# A minibinder for a Bacillota large polyvalent protein-associated domain

A binder for this site had to cover a surface that mixed aromatic rings, loop backbone and charged side chains. Such a surface poses two chemical problems at once: shielding nonpolar groups from water, and finding partners for the polar groups buried along with them.

The target was a large polyvalent protein-associated domain-containing protein from Bacillota, possibly a single domain of it: MENTLYFKDMRTKDHNDYPSKIYKVEYSRMFIEILDNDHIHGKPHYFGSPRLRDDFINNIKEHILRINLEELLQIQNYWEANN

The starting design was a helical minibinder of 94 residues: SETAADKPDRLWDVTSELSEEQLEALKRYARRNVKDEKMRKVLVMLANEVLEEKFGTGDLNKTAEEEMKLQDDYQDLSTPESLDELLAIVEAVQ

Predicted complex (target, then binder):
């Protein structure tokens, strides 16, 4: 499943230095999923074209870092504990 | 039948199957017949995105602010019901 990647947003950290947003990106889909406290497992964000999806990703890519599944689970567990 | 997240993929694919003439007809139809402003703008956007991608003839002339508002409108229309209506309109042009 190497076509699905997770990225944490470095701009949006809370008081305990946890990100408030994670992007779940599956290559070539007309959507990404955005994970946060209210949508711990993700909410889709849709694109009208591949150009618009690529523009969105390019606009955020300086501000995101790839994470592995262990860190994803740590962040999701943190969000669940603070609901 | 398909998940809600699959419908944007399908909408792009079906719109991409249209000829240049059909894409221009889709824009004319949307402007003349589609009452809902958000749906009308999204249909014109889809047609122009495909026209530019495949034929180099799309009208993508928008400010960044206008483009952001159009993407917000598409999020508002991304329910299964609204996406099915968009699909039905695009398929009717074929």
């Amino acid at each position: 499943m190497e076509n699905t990647l997770y990225f944490k947003d470095m701009r949006t950290k809370d008081h305990n230095d946890y990100p408030s947003k994670i992007y779940k990106v599956e290559y070539s889909r007309m959507f990404i999923e955005i994970l946060d406290n209210d949508h711990i497992h993700g909410k889709p964000h849709y694109f009208g074209s591949p150009r618009l999806r690529d523009d969105f990703i390019n606009n955020i890519k300086e501000h995101i870092l790839r994470i592995n599944l262990e860190e994803l689970l740590q962040i999701q567990n943190y969000w669940e504990a603070n609901n | 039948s398909e998940t809600a997240a699959d419908k944007p993929d399908r909408l792009w694919d079906v719109t991409s199957e249209l000829s240049e003439e059909q894409l221009e007809a889709l824009k004319r139809y949307a402007r003349r017949n589609v009452k809902d402003e958000k749906m009308r703008k999204v249909l014109v956007m889809l047609a122009n995105e495909v026209l530019e991608e495949k034929f180099g003839t799309g009208d993508l002339n928008k400010t960044a602010e206008e483009e952001m508002k159009l993407q917000d409108d598409y999020q508002d229309l991304s329910t299964p019901e609204s996406l099915d209506e968009l699909l039905a309109i695009v398929e009717a042009v074929q």

All structures and binding outcomes here were predicted from modeled interfaces, and none was measured. Each step put one binder mutation into the working design, the best sequence up to then, and was compared with it.

## Helices 1 and 3 against the target's loops

Step 1 changed E to D at position 49, in helix 3. The glutamate had hydrogen-bonded to the target's S49, rested against S49 and L52, and formed a salt bridge with R51. The prediction for this mutation was that binding went down. Aspartate kept the polar interactions but no longer reached L52, and the binder's L46 lost touch with the target's G48. The extra methylene of glutamate probably supplied packing that charge alone could not replace.

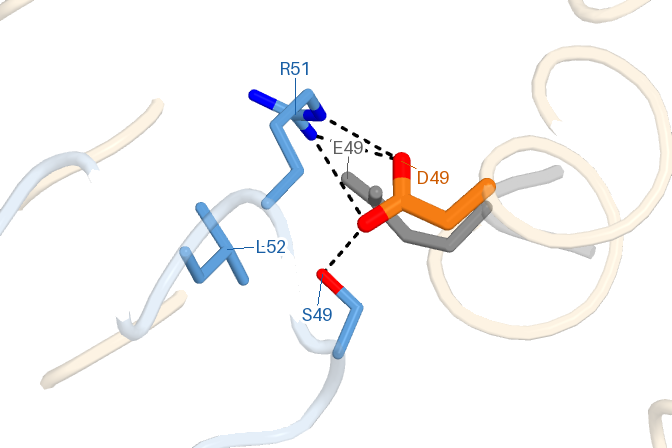
E to D at position 49 near the target's S49, R51 and L52, with the old side chain gray, the new one orange and target residues blue. These views use one predicted model apiece and draw its polar contacts as dashes; the discussion ignores those that don't recur across predictions.

Step 2 changed D to E at position 9, in helix 1. The aspartate had lain against the target's R29 and M30, pairing with the arginine's charge and hydrogen-bonding to the M30 backbone. The variant was predicted to be comparable to the working design. Glutamate made the same interactions, suggesting that this spot accommodated an acid of either length. D9 stayed.

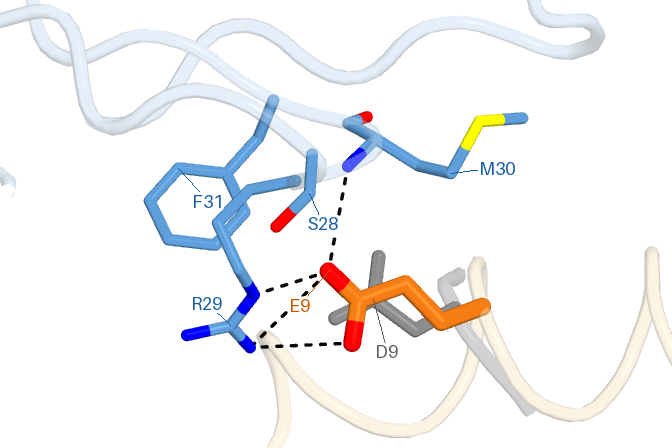
D to E at position 9, with the target's S28, R29, M30 and F31.

Step 3 changed A to P at position 5, where alanine had touched the target's F31. Bearing proline, the binder was predicted to bind with unchanged strength. The new ring also met F31, and proline is often tolerated near the start of a helix, where few backbone hydrogen bonds depend on it. A5 was kept.

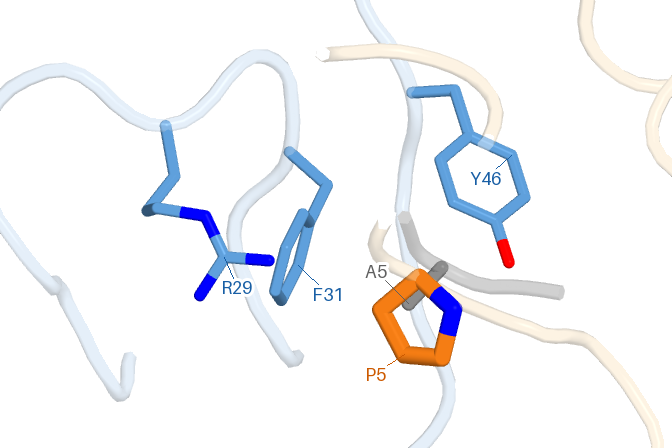
A to P at position 5, with the target's R29, F31 and Y46.

## Nonpolar contacts from the target's Y46 to R51

Step 4 changed L to K at position 46, in helix 3, where leucine had sat against the target's G48. With lysine, predicted binding fell far below that of the working design. The model could not place the binder with confidence, so no new contacts could be read. Glycine lets a neighbor come right up to the backbone, and a charge in so close a fit would probably have lost its water without gaining a partner.

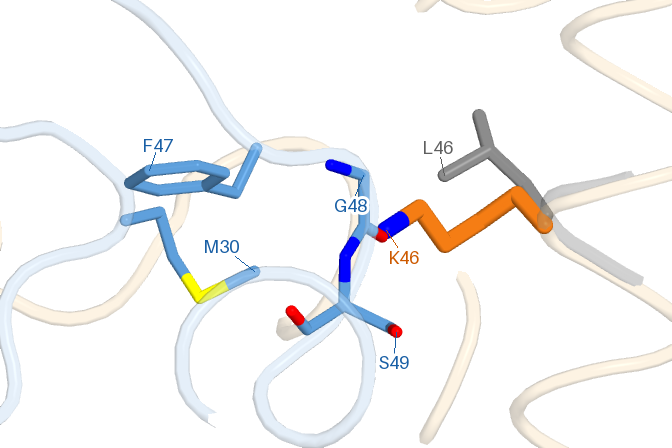
L to K at position 46, with the variant laid onto the earlier design's pose beside the target's M30, F47, G48 and S49.

Step 5 changed L to F at position 60, a loop residue that had leaned on the target's R51. Here the predicted call was weaker binding. Phenylalanine only grazed R51. Elsewhere, the binder's Q71 gained contact with the target's F47 and hydrogen bonds to the Y46 and G48 backbone, while its Q75 lost packing against Y46. The bulky ring may have disturbed how the binder sat, and the new hydrogen bonds apparently did not compensate.

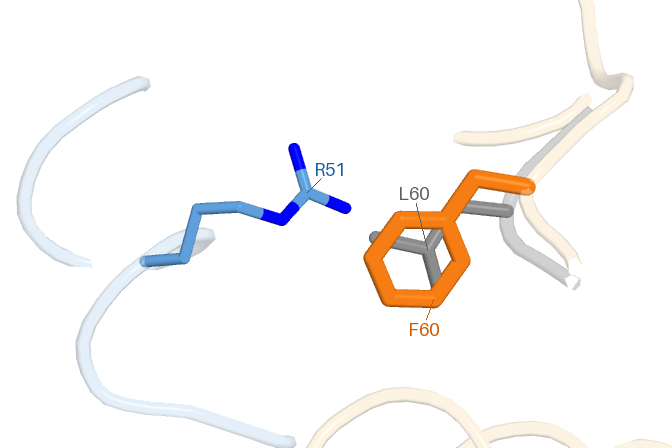
L to F at position 60, with the target's R51.

Step 6 changed Y to F at position 74, in helix 4. The tyrosine had covered the target's Y46, F47 and G48. This variant was predicted to be a stronger binder, and it became the working design. Phenylalanine covered the same residues. Since the tyrosine hydroxyl had shown no hydrogen bond to the target, removing it plausibly saved the cost of burying an unpaired polar group while preserving the ring's fit.

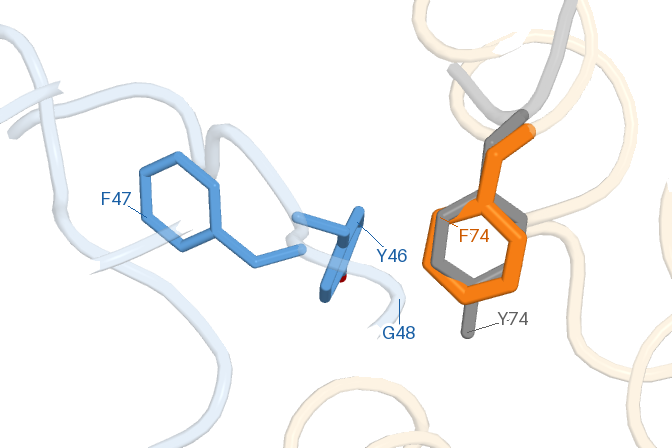
Y to F at position 74, with the target's Y46, F47 and G48.

Step 7 changed P to V at position 8, in helix 1, where proline had rested on the target's Y46. Bearing valine, the binder was predicted to bind more strongly, and V8 joined F74 in the working design. Valine touched the same tyrosine, so the contacts alone did not explain the gain. Its branched side chain may have fitted the ring better, or its backbone NH may have steadied the helix.

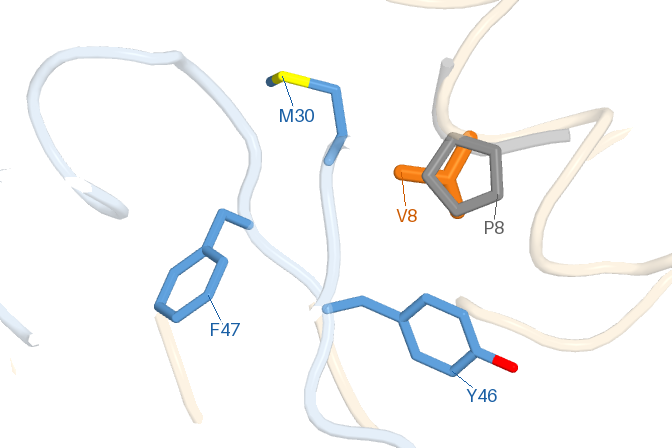
P to V at position 8, with the target's M30, Y46 and F47.

## The flanks of helices 1, 2 and 4

Step 8 changed D to E at position 13, a helix 1 residue with no lasting target contact. With glutamate, the binder was predicted to rank alongside the working design. The longer acid kept the charge and also found no partner, so D13 remained.

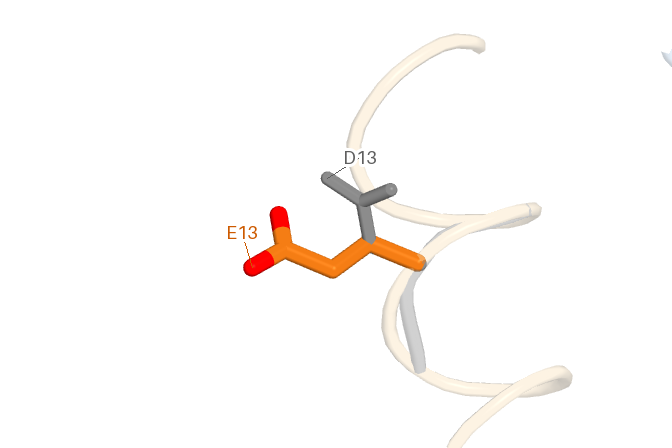
D to E at position 13, with no target residue close enough to draw.

Step 9 changed R to A at position 28, in helix 2, where arginine had not steadily engaged the target. Predicted binding came out flat. Alanine stayed clear too, suggesting that this positive charge mattered little to the interface. The mutation was not adopted.

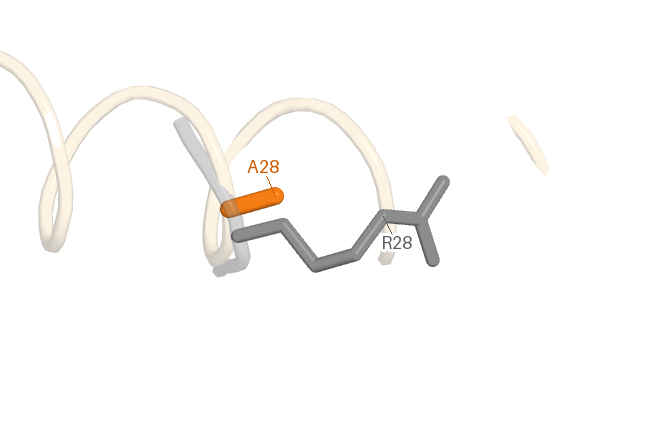
R to A at position 28, with no target residue within drawing range.

Step 10 changed Y to D at position 29, another helix 2 residue without a regular target partner. The result was a comparable binder by prediction, and the tyrosine was retained. Aspartate made no steady contact either, which probably explained why so drastic a chemical change passed unnoticed at the interface.

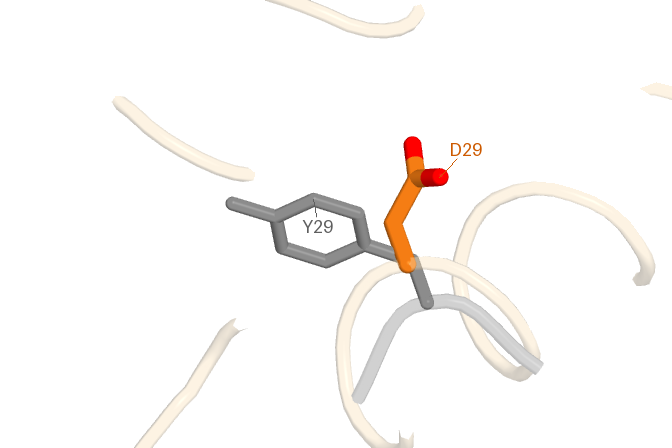
Y to D at position 29, with no target residue near enough to show.

Step 11 changed M to A at position 68, in helix 4, where methionine had made no consistent contact with the target. Bearing alanine, the binder was expected to bind just as strongly. Alanine likewise stood apart and suits helices well, so little seemed to be lost. M68 stayed.

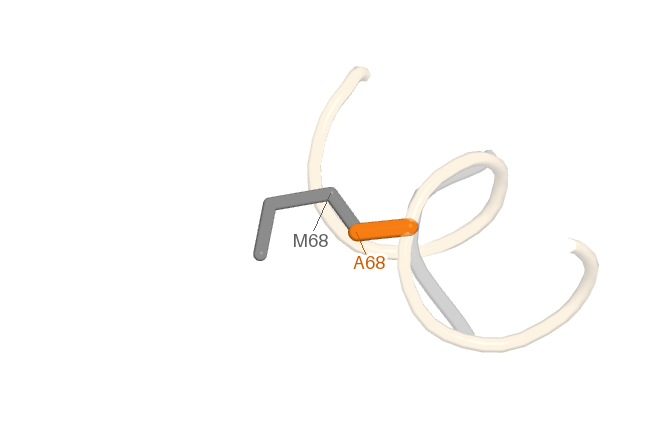
M to A at position 68, with no target residue nearby to draw.

## The target's P50 to D55 helix and its R29 loop

Step 12 changed E to L at position 53, in helix 3, where glutamate had only brushed the target's P50. With leucine, the binder was predicted to rank far below the working design. The pose shifted, and leucine settled against the target's F56 and N59. A new hydrophobic group at the rim may have drawn the binder into a poorer overall arrangement.

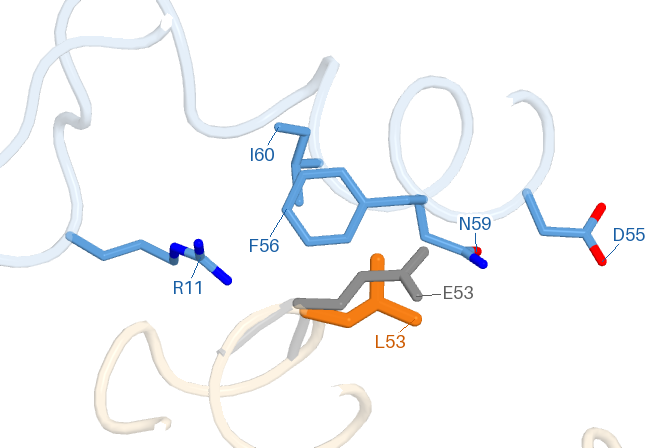
E to L at position 53, with the old binder laid onto the new pose near the target's R11, D55, F56, N59 and I60.

Step 13 changed Q to N at position 71, in helix 4. In the working design, glutamine just reached the target's L52. The call was no change in predicted binding. Asparagine made the same glancing contact, so a shorter amide appeared to serve equally well. Q71 was kept.

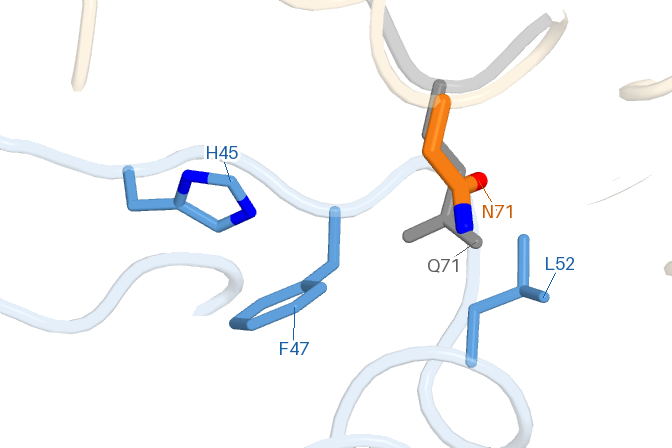
Q to N at position 71, with the target's H45, F47 and L52.

Step 14 revisited D to E at position 9, now alongside V8 and F74. The aspartate had lain against the target's R29, with a salt bridge to it and a hydrogen bond to the M30 backbone. The variant was again predicted to match the working design. Glutamate preserved those interactions and added packing against M30, apparently too little to matter, so D9 remained.

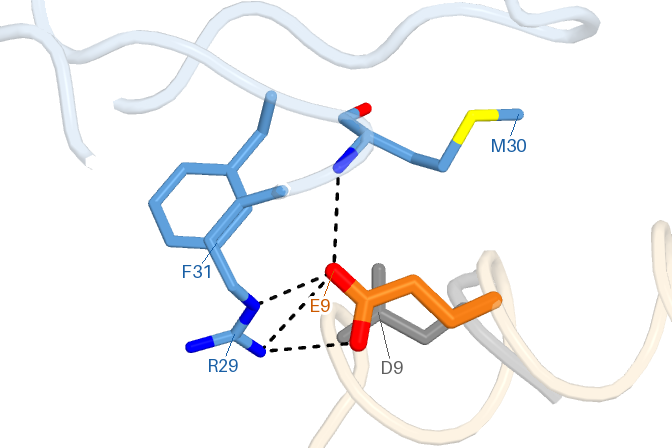
D to E at position 9, with the target's R29, M30 and F31.

Step 15 changed Q to V at position 71, replacing the glutamine that skimmed the target's L52. Bearing valine, the binder was predicted to bind less strongly. Valine only grazed the target's H45 and L52. Given that asparagine had been tolerated, the likely cause was the loss of polarity or the branching near the backbone, rather than length.

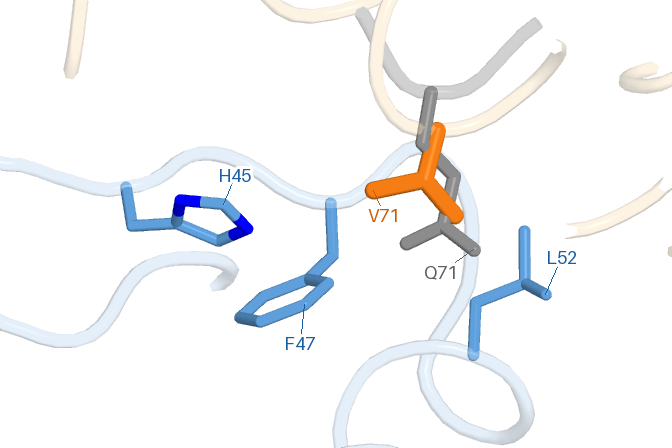
Q to V at position 71, with the target's H45, F47 and L52.

Step 16 changed L to D at position 60, the loop leucine lying against the target's R51. With aspartate, predicted binding was level with the working design, and L60 stayed. The acid formed no lasting contact, even with the arginine, while the binder's Q71 moved closer against the target's L52. Taken with step 5, this suggested that the leucine contact was dispensable but that a large ring fitted poorly.

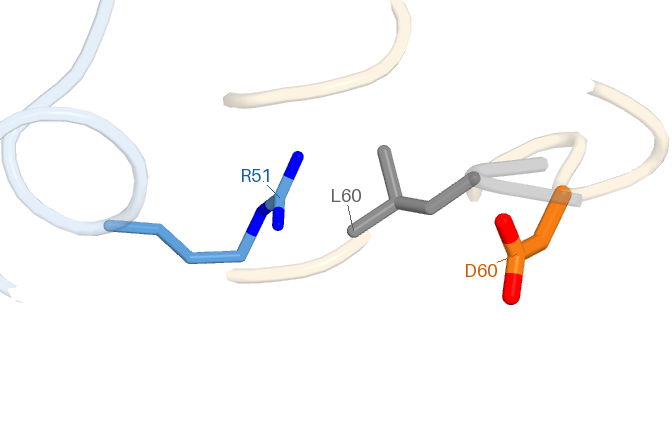
L to D at position 60, with the target's R51.

Step 17 changed E to M at position 67, in helix 4. The glutamate had formed a salt bridge with the target's R51 and touched L52, while lying near the like charge of D55. Predicted binding dropped sharply. Methionine kept only the L52 contact. The binder's Q71 gained contact with the target's F47 and a hydrogen bond to the Y46 backbone, and its Q75 bonded to the P44 backbone but lost packing against Y46. The salt bridge seemed to be worth much more than these additions or any relief of repulsion from D55.

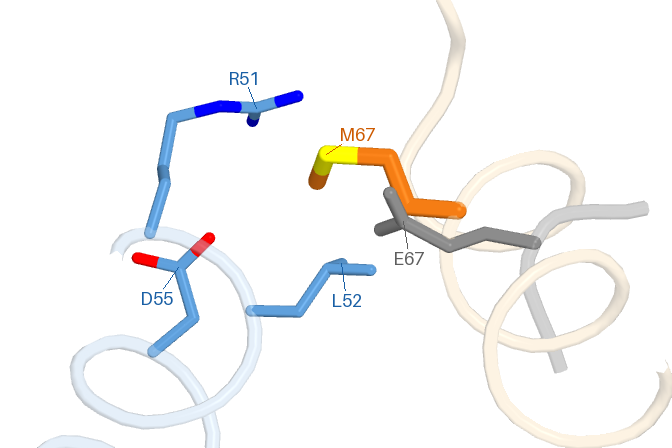
E to M at position 67, with the target's R51, L52 and D55.

## Around the target's Y46

Step 18 changed F to A at position 74, removing the ring that spanned the target's Y46, F47 and G48. The variant was predicted to be a far weaker binder, and no reliable bound arrangement emerged. A methyl group presumably could not fill the space that both tyrosine and phenylalanine had occupied.

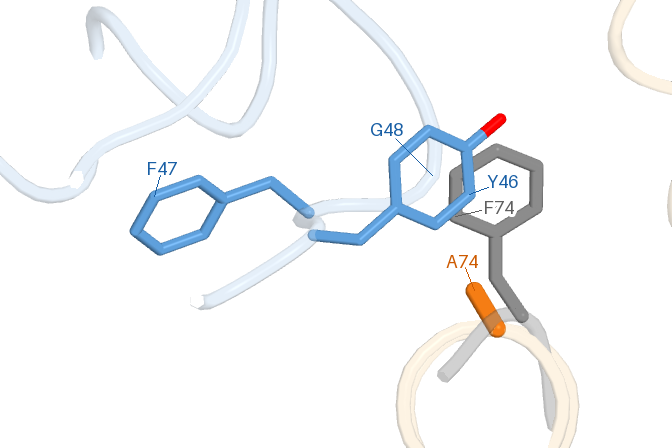
F to A at position 74, with the target's Y46, F47 and G48.

Step 19 changed S to Y at position 78, in the loop after helix 4, where serine had touched the target's Y46. Bearing tyrosine, the binder was predicted to hold the target less strongly. The new ring met Y46, but the binder's F74 lost the target's Y46 and F47, and its L46 lost G48. The added bulk probably pushed more valuable contacts apart.

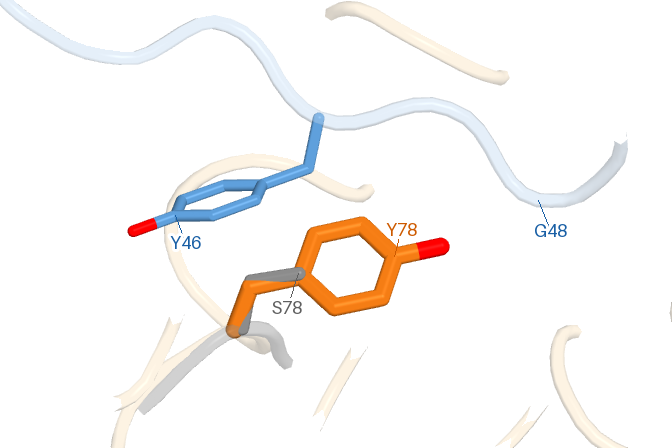
S to Y at position 78, with the target's Y46 and G48.

## The interface as a whole

The best design carried Y to F at position 74 and P to V at position 8. It was predicted to bind far better than the start, with a confidently modeled interface.

Its sequence was: SETAADKVDRLWDVTSELSEEQLEALKRYARRNVKDEKMRKVLVMLANEVLEEKFGTGDLNKTAEEEMKLQDDFQDLSTPESLDELLAIVEAVQ

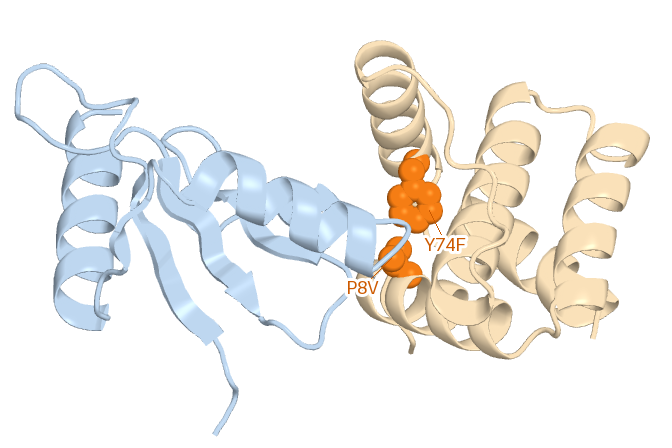
The final complex, with the target pale blue, the binder pale orange and the side chains that differ from the start as orange spheres.

The predictions favored a nonpolar cover over the target's Y46, F47 and G48: phenylalanine at binder position 74, valine at 8 and leucine at 46. They also favored glutamates at 49 and 67, which paired with the target's R51 and reached L52. Either acid served at position 9 against the target's R29 and the M30 backbone, and either amide at 71. The binder's D6, W12 and Q75 also made contacts but were never varied, while positions 5, 13, 28, 29 and 68 tolerated the mutations tried.

The changes to avoid, by these predictions, were above all removing the ring at 74, putting lysine at 46, losing the acid at 67 and placing leucine at 53. A shorter acid at 49, valine at 71 and large rings at 60 or 78 were also disfavored.